# Substitutions in a nanobody against a bacterial addiction module toxin

How does a binder grip a helical surface where charged side chains sit among oily ones? Covering the hydrophobic groups is favorable, but any charge buried alongside them gives up water and needs a new partner. A nanobody faces that problem on this bacterial addiction module toxin.

Target: MYQVKFTSAFKKSYKRIKKRGLEMALLDEVIEKLRLGQTLEEKYRDHELKGNFVGFRECHIKPDWLLIYLIEDDILTLTLADTGSHADLFKM

Starting nanobody: QVKLEESGGGLVQAGRSLRLSCAASEHTLNRYHMGWFRQAPGKERESVAVILSGSGDTSYADSVKGRFTISRDNAKKTLYLQMNSLKPEDTAVYYCAAYSVLLLGGASWGQGTQVTVSS

The predicted pose of the binder on its target:
């Protein structure tokens, strides 16, 4: 079980995707699975990020809906770093 | 708001079983994550079992895996905790909760039901 933390970036992105009418319950369930330490199903395509984002992970709530997060097992903390489409997160 | 009321607690001998019930005030059991939490004297409240709103996937504390089972009946608006092979260490006040990570300012809690397991 992890303590959940939210970054300022995540909070801003959350408000944006909520206004778009995306199904927030899908995001909430994935976050709770991560908080409980469950392995995400293959459809979420969960993987590590590299380079400047070492330690962070990315998973897909939907094909073009991403969640960026960090797990720190030594302090039992799940940090929600950002969320949104590829365009939102990478200006594409 | 979801109102929650626990029942089914009591005094039981170790090795026996007990079933807790949590009545919800509305048809929203599958809109929120639901769970059972417990607090023993002098200890902090801890998670016992949870059931996820969408998938219905469950998760258990290591100390109760294989002995406790969480379930829900949406038609009856009731969450259950089946507690088998009870141990004195299971003695606590048991609370029902409804929550979400993102959508609630906090959890909705029941008033609690005492479970006491004697050796």
């Amino acid at each position: 079980m992890y303590q959940v933390k939210f970054t300022s970036a995540f909070k801003k992105s959350y408000k944006r995707i909520k206004k778009r009418g995306l199904e927030m319950a899908l995001l909430d369930e994935v976050i709770e699975k991560l908080r409980l330490g469950q392995t995400l199903e293959e459809k979420y395509r969960d993987h590590e990020l590299k380079g400047n984002f070492v330690g962070f992970r990315e998973c897909h709530i939907k094909p073009d809906w991403l969640l960026i997060y960090l797990i720190e097992d030594d302090i039992l903390t799940l940090t929600l770093a950002d969320t949104g489409s590829h365009a939102d997160l990478f200006k594409m | 708001q979801v109102k929650l009321e626990e029942s089914g607690g009591g005094l039981v001998q170790a090795g026996r079983s007990l079933r807790l019930s949590c009545a919800a005030s509305e048809h929203t059991l599958n809109r929120y994550h639901m769970g059972w939490f417990r607090q023993a004297p002098g200890k902090e409240r801890e998670s016992v079992a949870v059931i996820l709103s969408g998938s219905g996937d469950t998760s258990y504390a290591d100390s109760v895996k294989g002995r406790f089972t969480i379930s829900r009946d949406n038609a009856k608006k009731t969450l259950y905790l089946q507690m088998n092979s009870l141990k004195p260490e299971d003695t606590a006040v048991y609370y029902c909760a409804a929550y979400s990570v993102l959508l609630l300012g906090g959890a909705s809690w029941g008033q609690g039901t005492q479970v006491t397991v004697s050796s």

All structures here are computed, as is every verdict on whether binding rises, falls or holds; nothing is measured. Numbering runs sequentially along each chain, not by an antibody scheme. Each mutant is made from, and compared with, the best design so far, called the reference.

## H33→F

Q: Binder H33, in CDR1, hydrogen-bonds to target D28 and lies against E32. Does H33→F make the binder stick better?

A: No, predicted binding is much worse, and no reliable complex emerges. Phenylalanine cannot hydrogen-bond, so it probably leaves D28 covered but unsatisfied.

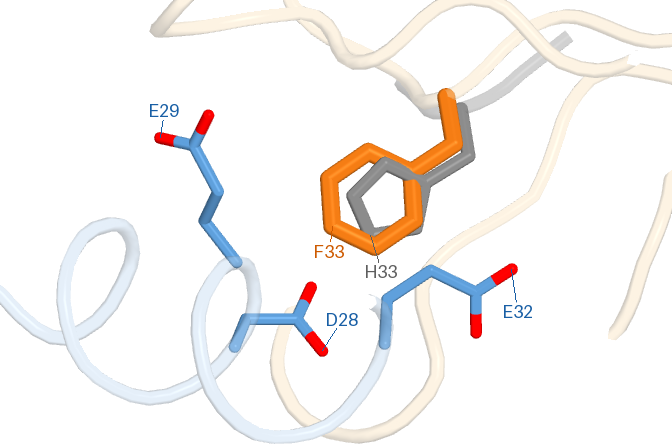
H33→F near target D28, E29 and E32, with the old side chain gray, the new one orange and target residues blue. Throughout, dashed lines are the polar contacts of just the one model drawn; the text follows the consensus of the predictions, so the two can differ.

## L102→H

Q: Binder L102, in CDR3, touches target F10, Y14, L27, D28 and I31, and its backbone hydrogen-bonds to D28. Could L102→H cost some grip?

A: Yes, the predicted grip loosens greatly. The mutant finds no dependable placement, plausibly because a polar ring suits this largely oily pocket poorly.

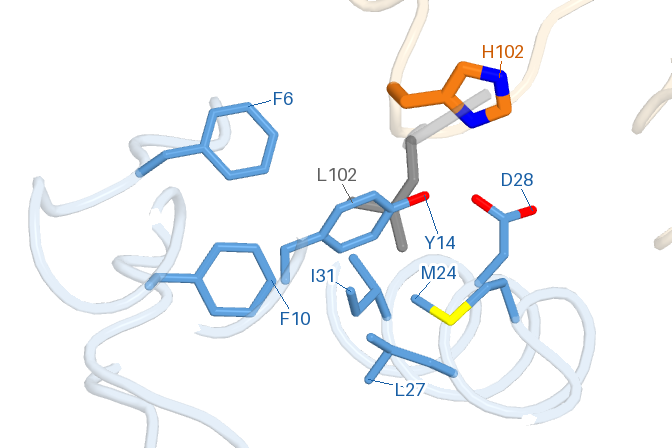
L102→H with target F6, F10, Y14, M24, L27, D28 and I31.

## S53→R

Q: Binder S53, in CDR2, has no consistent target contact. What happens with S53→R?

A: Predicted binding improves greatly, and this mutant becomes the reference. R53 reaches target A25 and forms a salt bridge with D28, the likely source of the gain. Binder H33 and V101 also settle against D28, though L102 loses its backbone bond there.

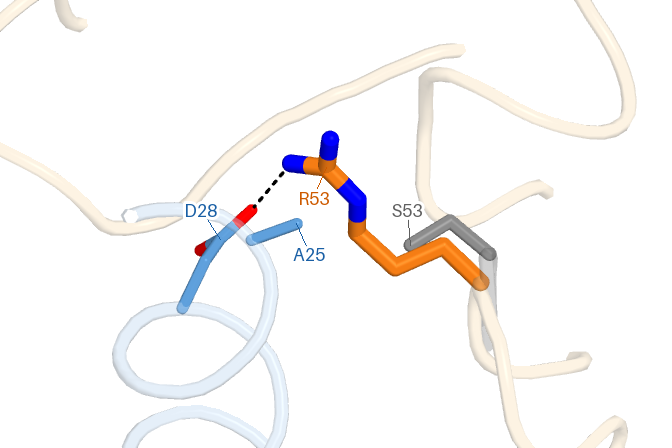
S53→R with target A25 and D28.

## S100→R

Q: Binder S100, in CDR3, hydrogen-bonds to target D28. Is binding lower or higher after S100→R?

A: Much lower, by prediction, with no trustworthy binding mode. Despite its complementary charge, arginine probably lacks room where a small hydroxyl fits.

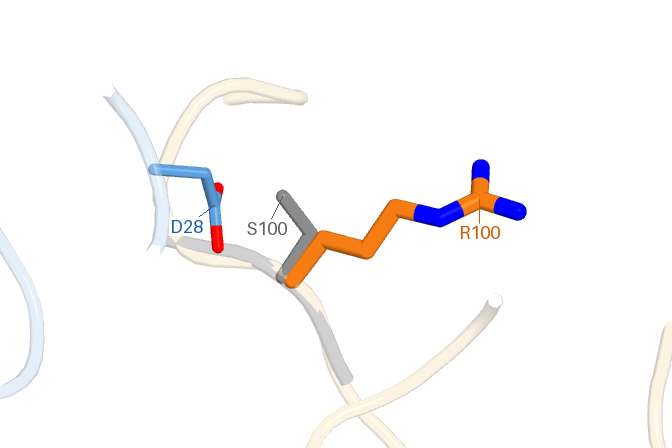
S100→R with target D28.

## Y99→W

Q: Binder Y99, in CDR3, rests against target E32 and hydrogen-bonds to it. Does Y99→W strengthen binding?

A: No, computed binding is far worse. W99 keeps both interactions, but binder V101 shifts toward target V4 and F6, losing contact with I31 and D28, backbone bond included. The larger ring seems to displace the loop.

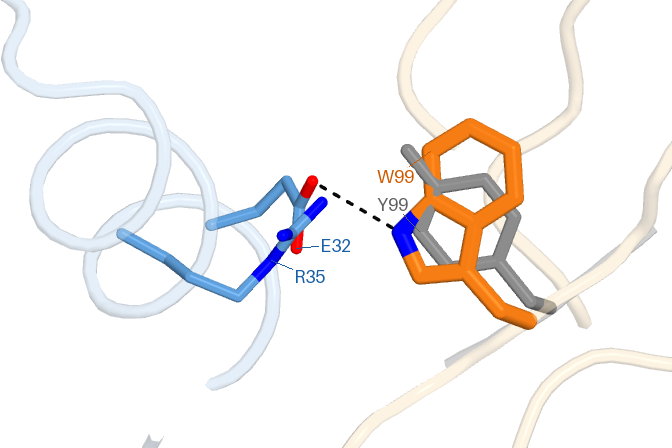
Y99→W with target E32 and R35.

## L52→A

Q: Binder L52, in CDR2, lies across target E32 and K33. Could L52→A weaken the hold?

A: Yes, the modelled hold loosens. A52 makes no lasting contact, binder R53 switches from target D28 to E29, and H33 loses its packing against both, although Y99 gains a hydrogen bond to target R35. Leucine probably braces its neighbors while covering the carbon stems of the charged side chains.

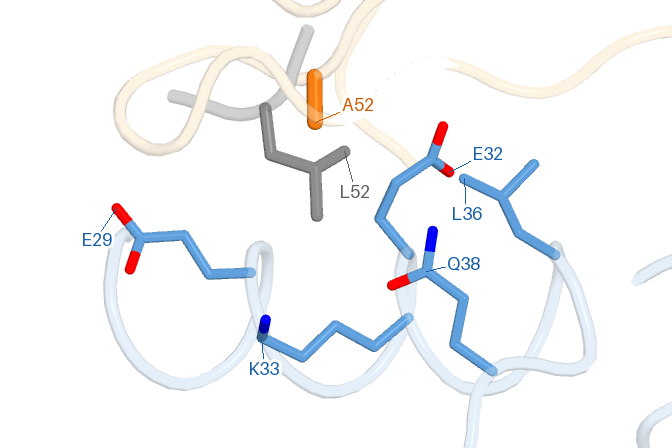
L52→A with target E29, E32, K33, L36 and Q38.

## V101→L

Q: Binder V101, in CDR3, nestles against target D28, I31 and E32, with a backbone hydrogen bond to D28. What follows from V101→L?

A: Predicted binding gets much weaker. L101 keeps the bond and touches I31, E32 and R35, but no longer packs against D28. That modest change hardly explains the loss; valine's compact shape may matter.

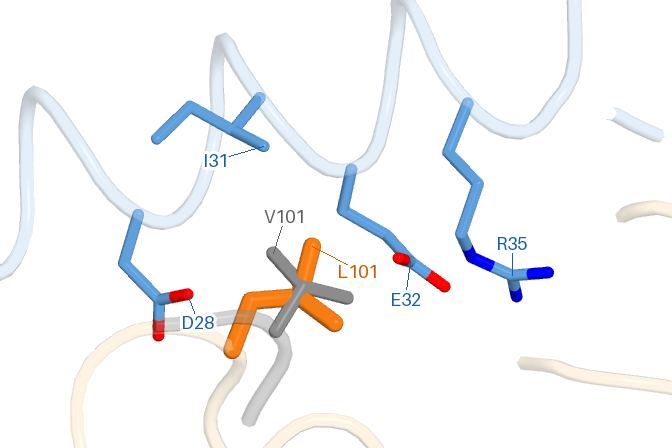
V101→L with target D28, I31, E32 and R35.

## G54→L

Q: Binder G54, in CDR2, only grazes target E29. Is binding lower or higher after G54→L?

A: Higher, in the prediction, so the reference now carries S53→R + G54→L. L54 covers target A25, L26 and E29, and its backbone hydrogen-bonds to E29. It likely gains by burying an unused hydrophobic patch.

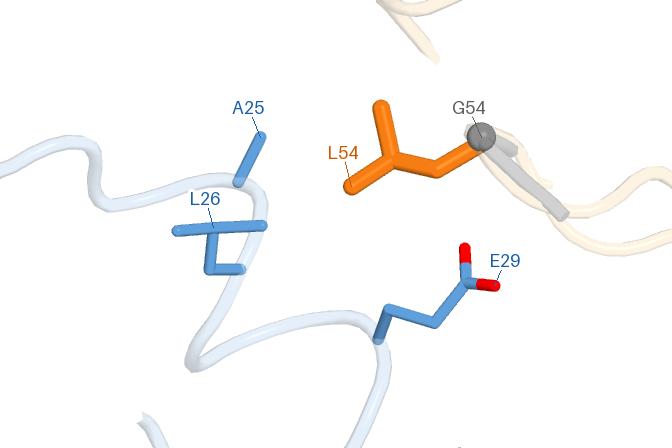
G54→L with target A25, L26 and E29.

## R53→A

Q: Binder R53 touches target A25 and pairs with D28. Does R53→A help the binder stick?

A: No, predicted binding is worse. A53 merely brushes target E29, while binder H33 loses its packing against D28 and S100 its hydrogen bond. The salt bridge may help organize this cluster.

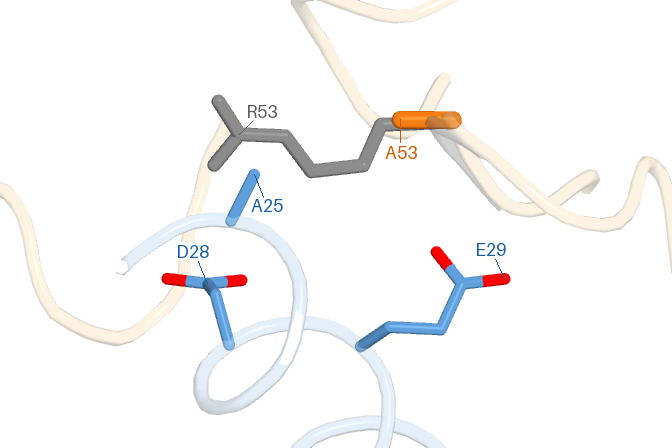
R53→A with target A25, D28 and E29.

## L103→E

Q: Binder L103, in CDR3, contacts target F6, K11 and Y14. Could L103→E cost some grip?

A: No, the predicted grip stays about as before, and the reference is kept. E103 has no stable contact, even with K11, suggesting that the leucine's contacts contribute little.

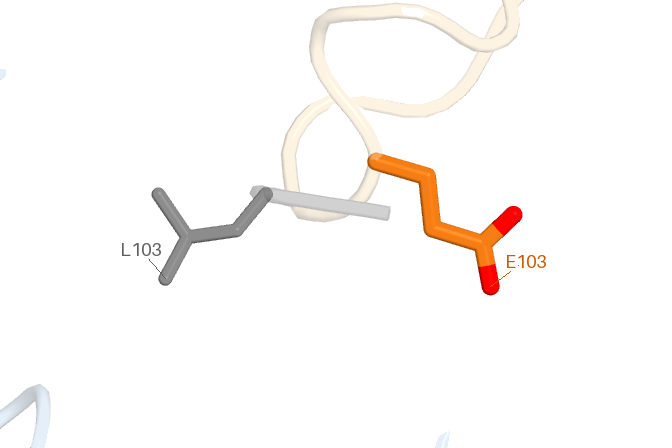
L103→E, with the old binder overlaid on the new pose and no target residue near enough to draw.

## L104→P

Q: Binder L104, in CDR3, makes no persistent target contact. What happens with L104→P?

A: Very little; computed binding is roughly unchanged, and leucine stays. P104 also remains clear of the target, and the loop apparently tolerates its rigid ring.

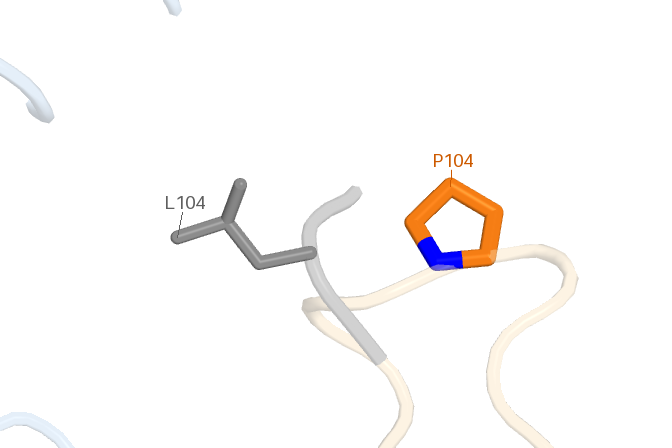
L104→P, with the old binder overlaid on the new pose and no target residue within drawing range.

## T58→F

Q: Binder T58, in CDR2, skims target Q38. Is binding lower or higher after T58→F?

A: Predicted binding is lower. F58 still only skims Q38, while binder S59 loses contact with target L36, and H33 its packing against D28. The ring may nudge the binder without adding useful contact.

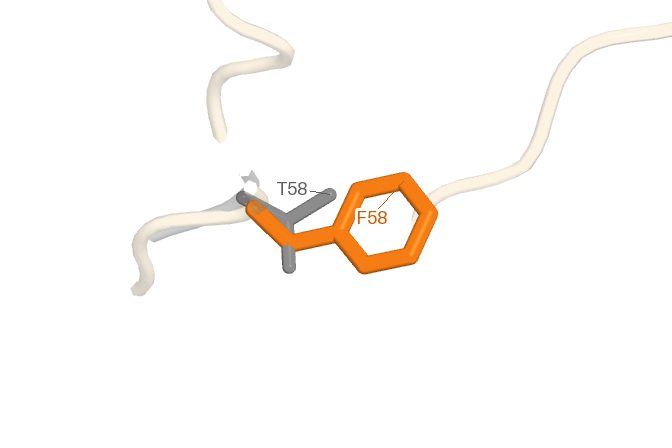
T58→F, with no target residue close enough to show.

## L52→G

Q: In the current reference, binder L52 spans target E29, E32 and K33. Does L52→G improve binding?

A: No, it is predicted to be far worse, with no convincing complex. Like alanine, glycine removes the hydrophobic cover, and it may also make CDR2 too flexible.

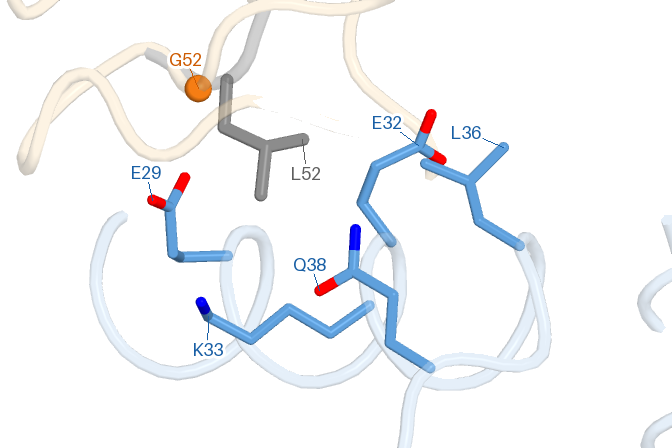
L52→G with target E29, E32, K33, L36 and Q38.

## R53→Y

Q: Binder R53 meets target A25 and bridges to D28. Could R53→Y loosen the grip?

A: Yes, the modelled grip loosens sharply. Y53 still touches A25, but the salt bridge disappears, as does binder H33's packing against D28. Bulk apparently cannot replace charge.

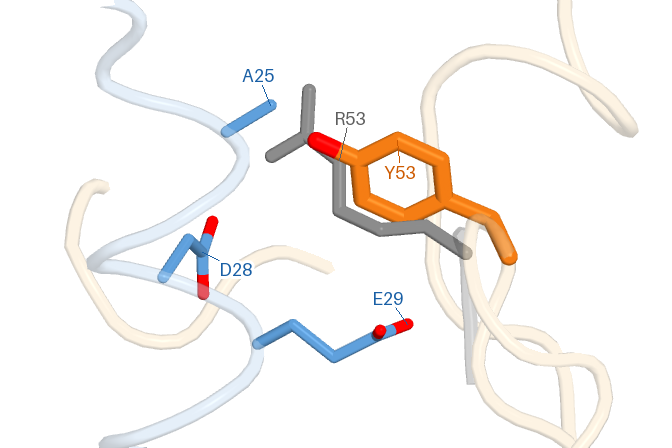
R53→Y with target A25, D28 and E29.

## R53→S

Q: What happens if R53→S restores the original serine in place of the binder arginine that contacts target A25 and D28?

A: Predicted binding gets weaker. S53 only grazes target E29, and binder H33 again stops packing against D28. The arginine's benefit therefore seems to persist alongside L54.

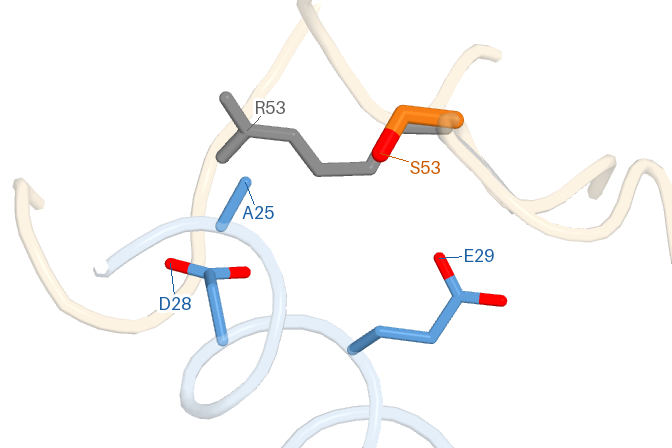
R53→S with target A25, D28 and E29.

## S100→Y

Q: Binder S100 offers its hydrogen bond to target D28. Is binding lower or higher after S100→Y?

A: Lower, as computed. Y100 scarcely reaches D28, and binder R53's salt bridge and H33's packing there both vanish. A new hydrogen bond from binder S47 to target R35 does not compensate. As with arginine, crowding is the likely cause.

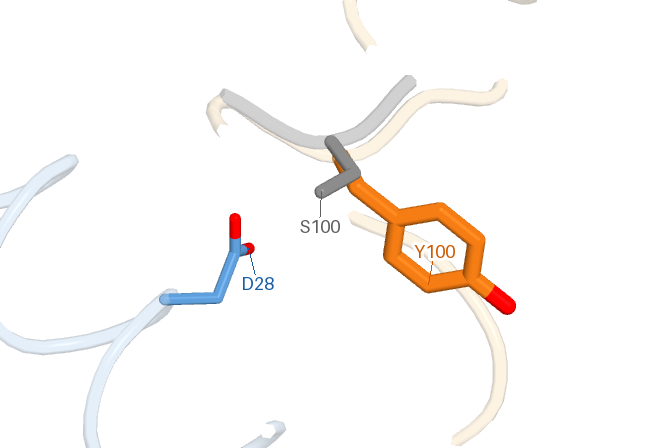
S100→Y with target D28.

## R53→G

Q: Binder R53 extends past target A25 to pair with D28. Does R53→G make the binder stick better?

A: No, predicted binding is worse. G53 just brushes target E29, binder H33 loses packing against D28, and S59 leaves target L36. The missing charge again offers the simplest explanation.

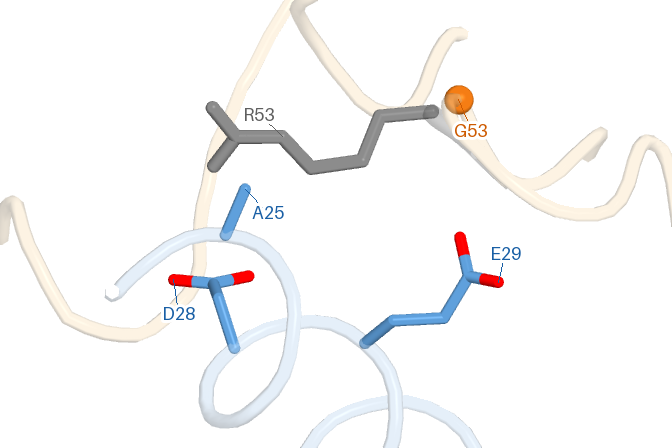
R53→G with target A25, D28 and E29.

## What this target wants

The best design overall carries S53→R + G54→L. It has a confidently modelled interface and is predicted to bind far better than the starting nanobody.

Final nanobody: QVKLEESGGGLVQAGRSLRLSCAASEHTLNRYHMGWFRQAPGKERESVAVILRLSGDTSYADSVKGRFTISRDNAKKTLYLQMNSLKPEDTAVYYCAAYSVLLLGGASWGQGTQVTVSS

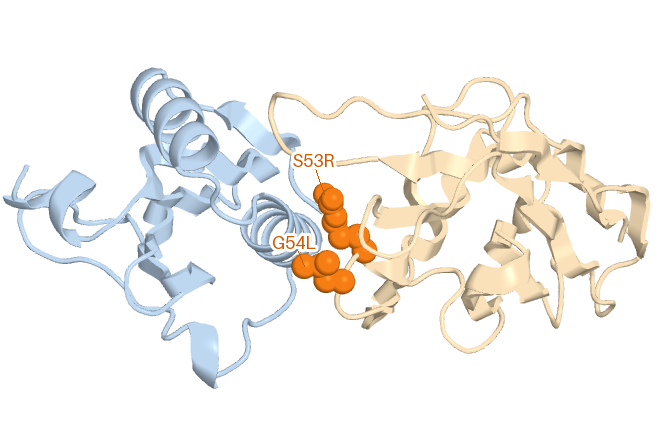
The whole final complex, with the target pale blue, the binder pale orange and the side chains at R53 and L54 as orange spheres.

The predictions favor surrounding target D28 with well-fitted polar partners: histidine at binder position 33, arginine at 53, a small serine at 100, and the backbone of 101 and 102. Nearby, tyrosine at 99 suits target E32.

Around these, they favor hydrophobic side chains of the appropriate size: binder L52 across target E29, E32 and K33, L54 over A25 and L26, V101 against I31, and L102 beside Y14 and L27. Binder positions 103 and 104 tolerate the substitutions tried. Binder S55 bonds to target E29 and D57 pairs with K33, but neither is tested.

The predictions disfavor losing the hydrogen bond at binder position 33 or the charge at 53, shrinking 52, adding bulk at 58 or 99 through 101, and placing a polar ring at 102.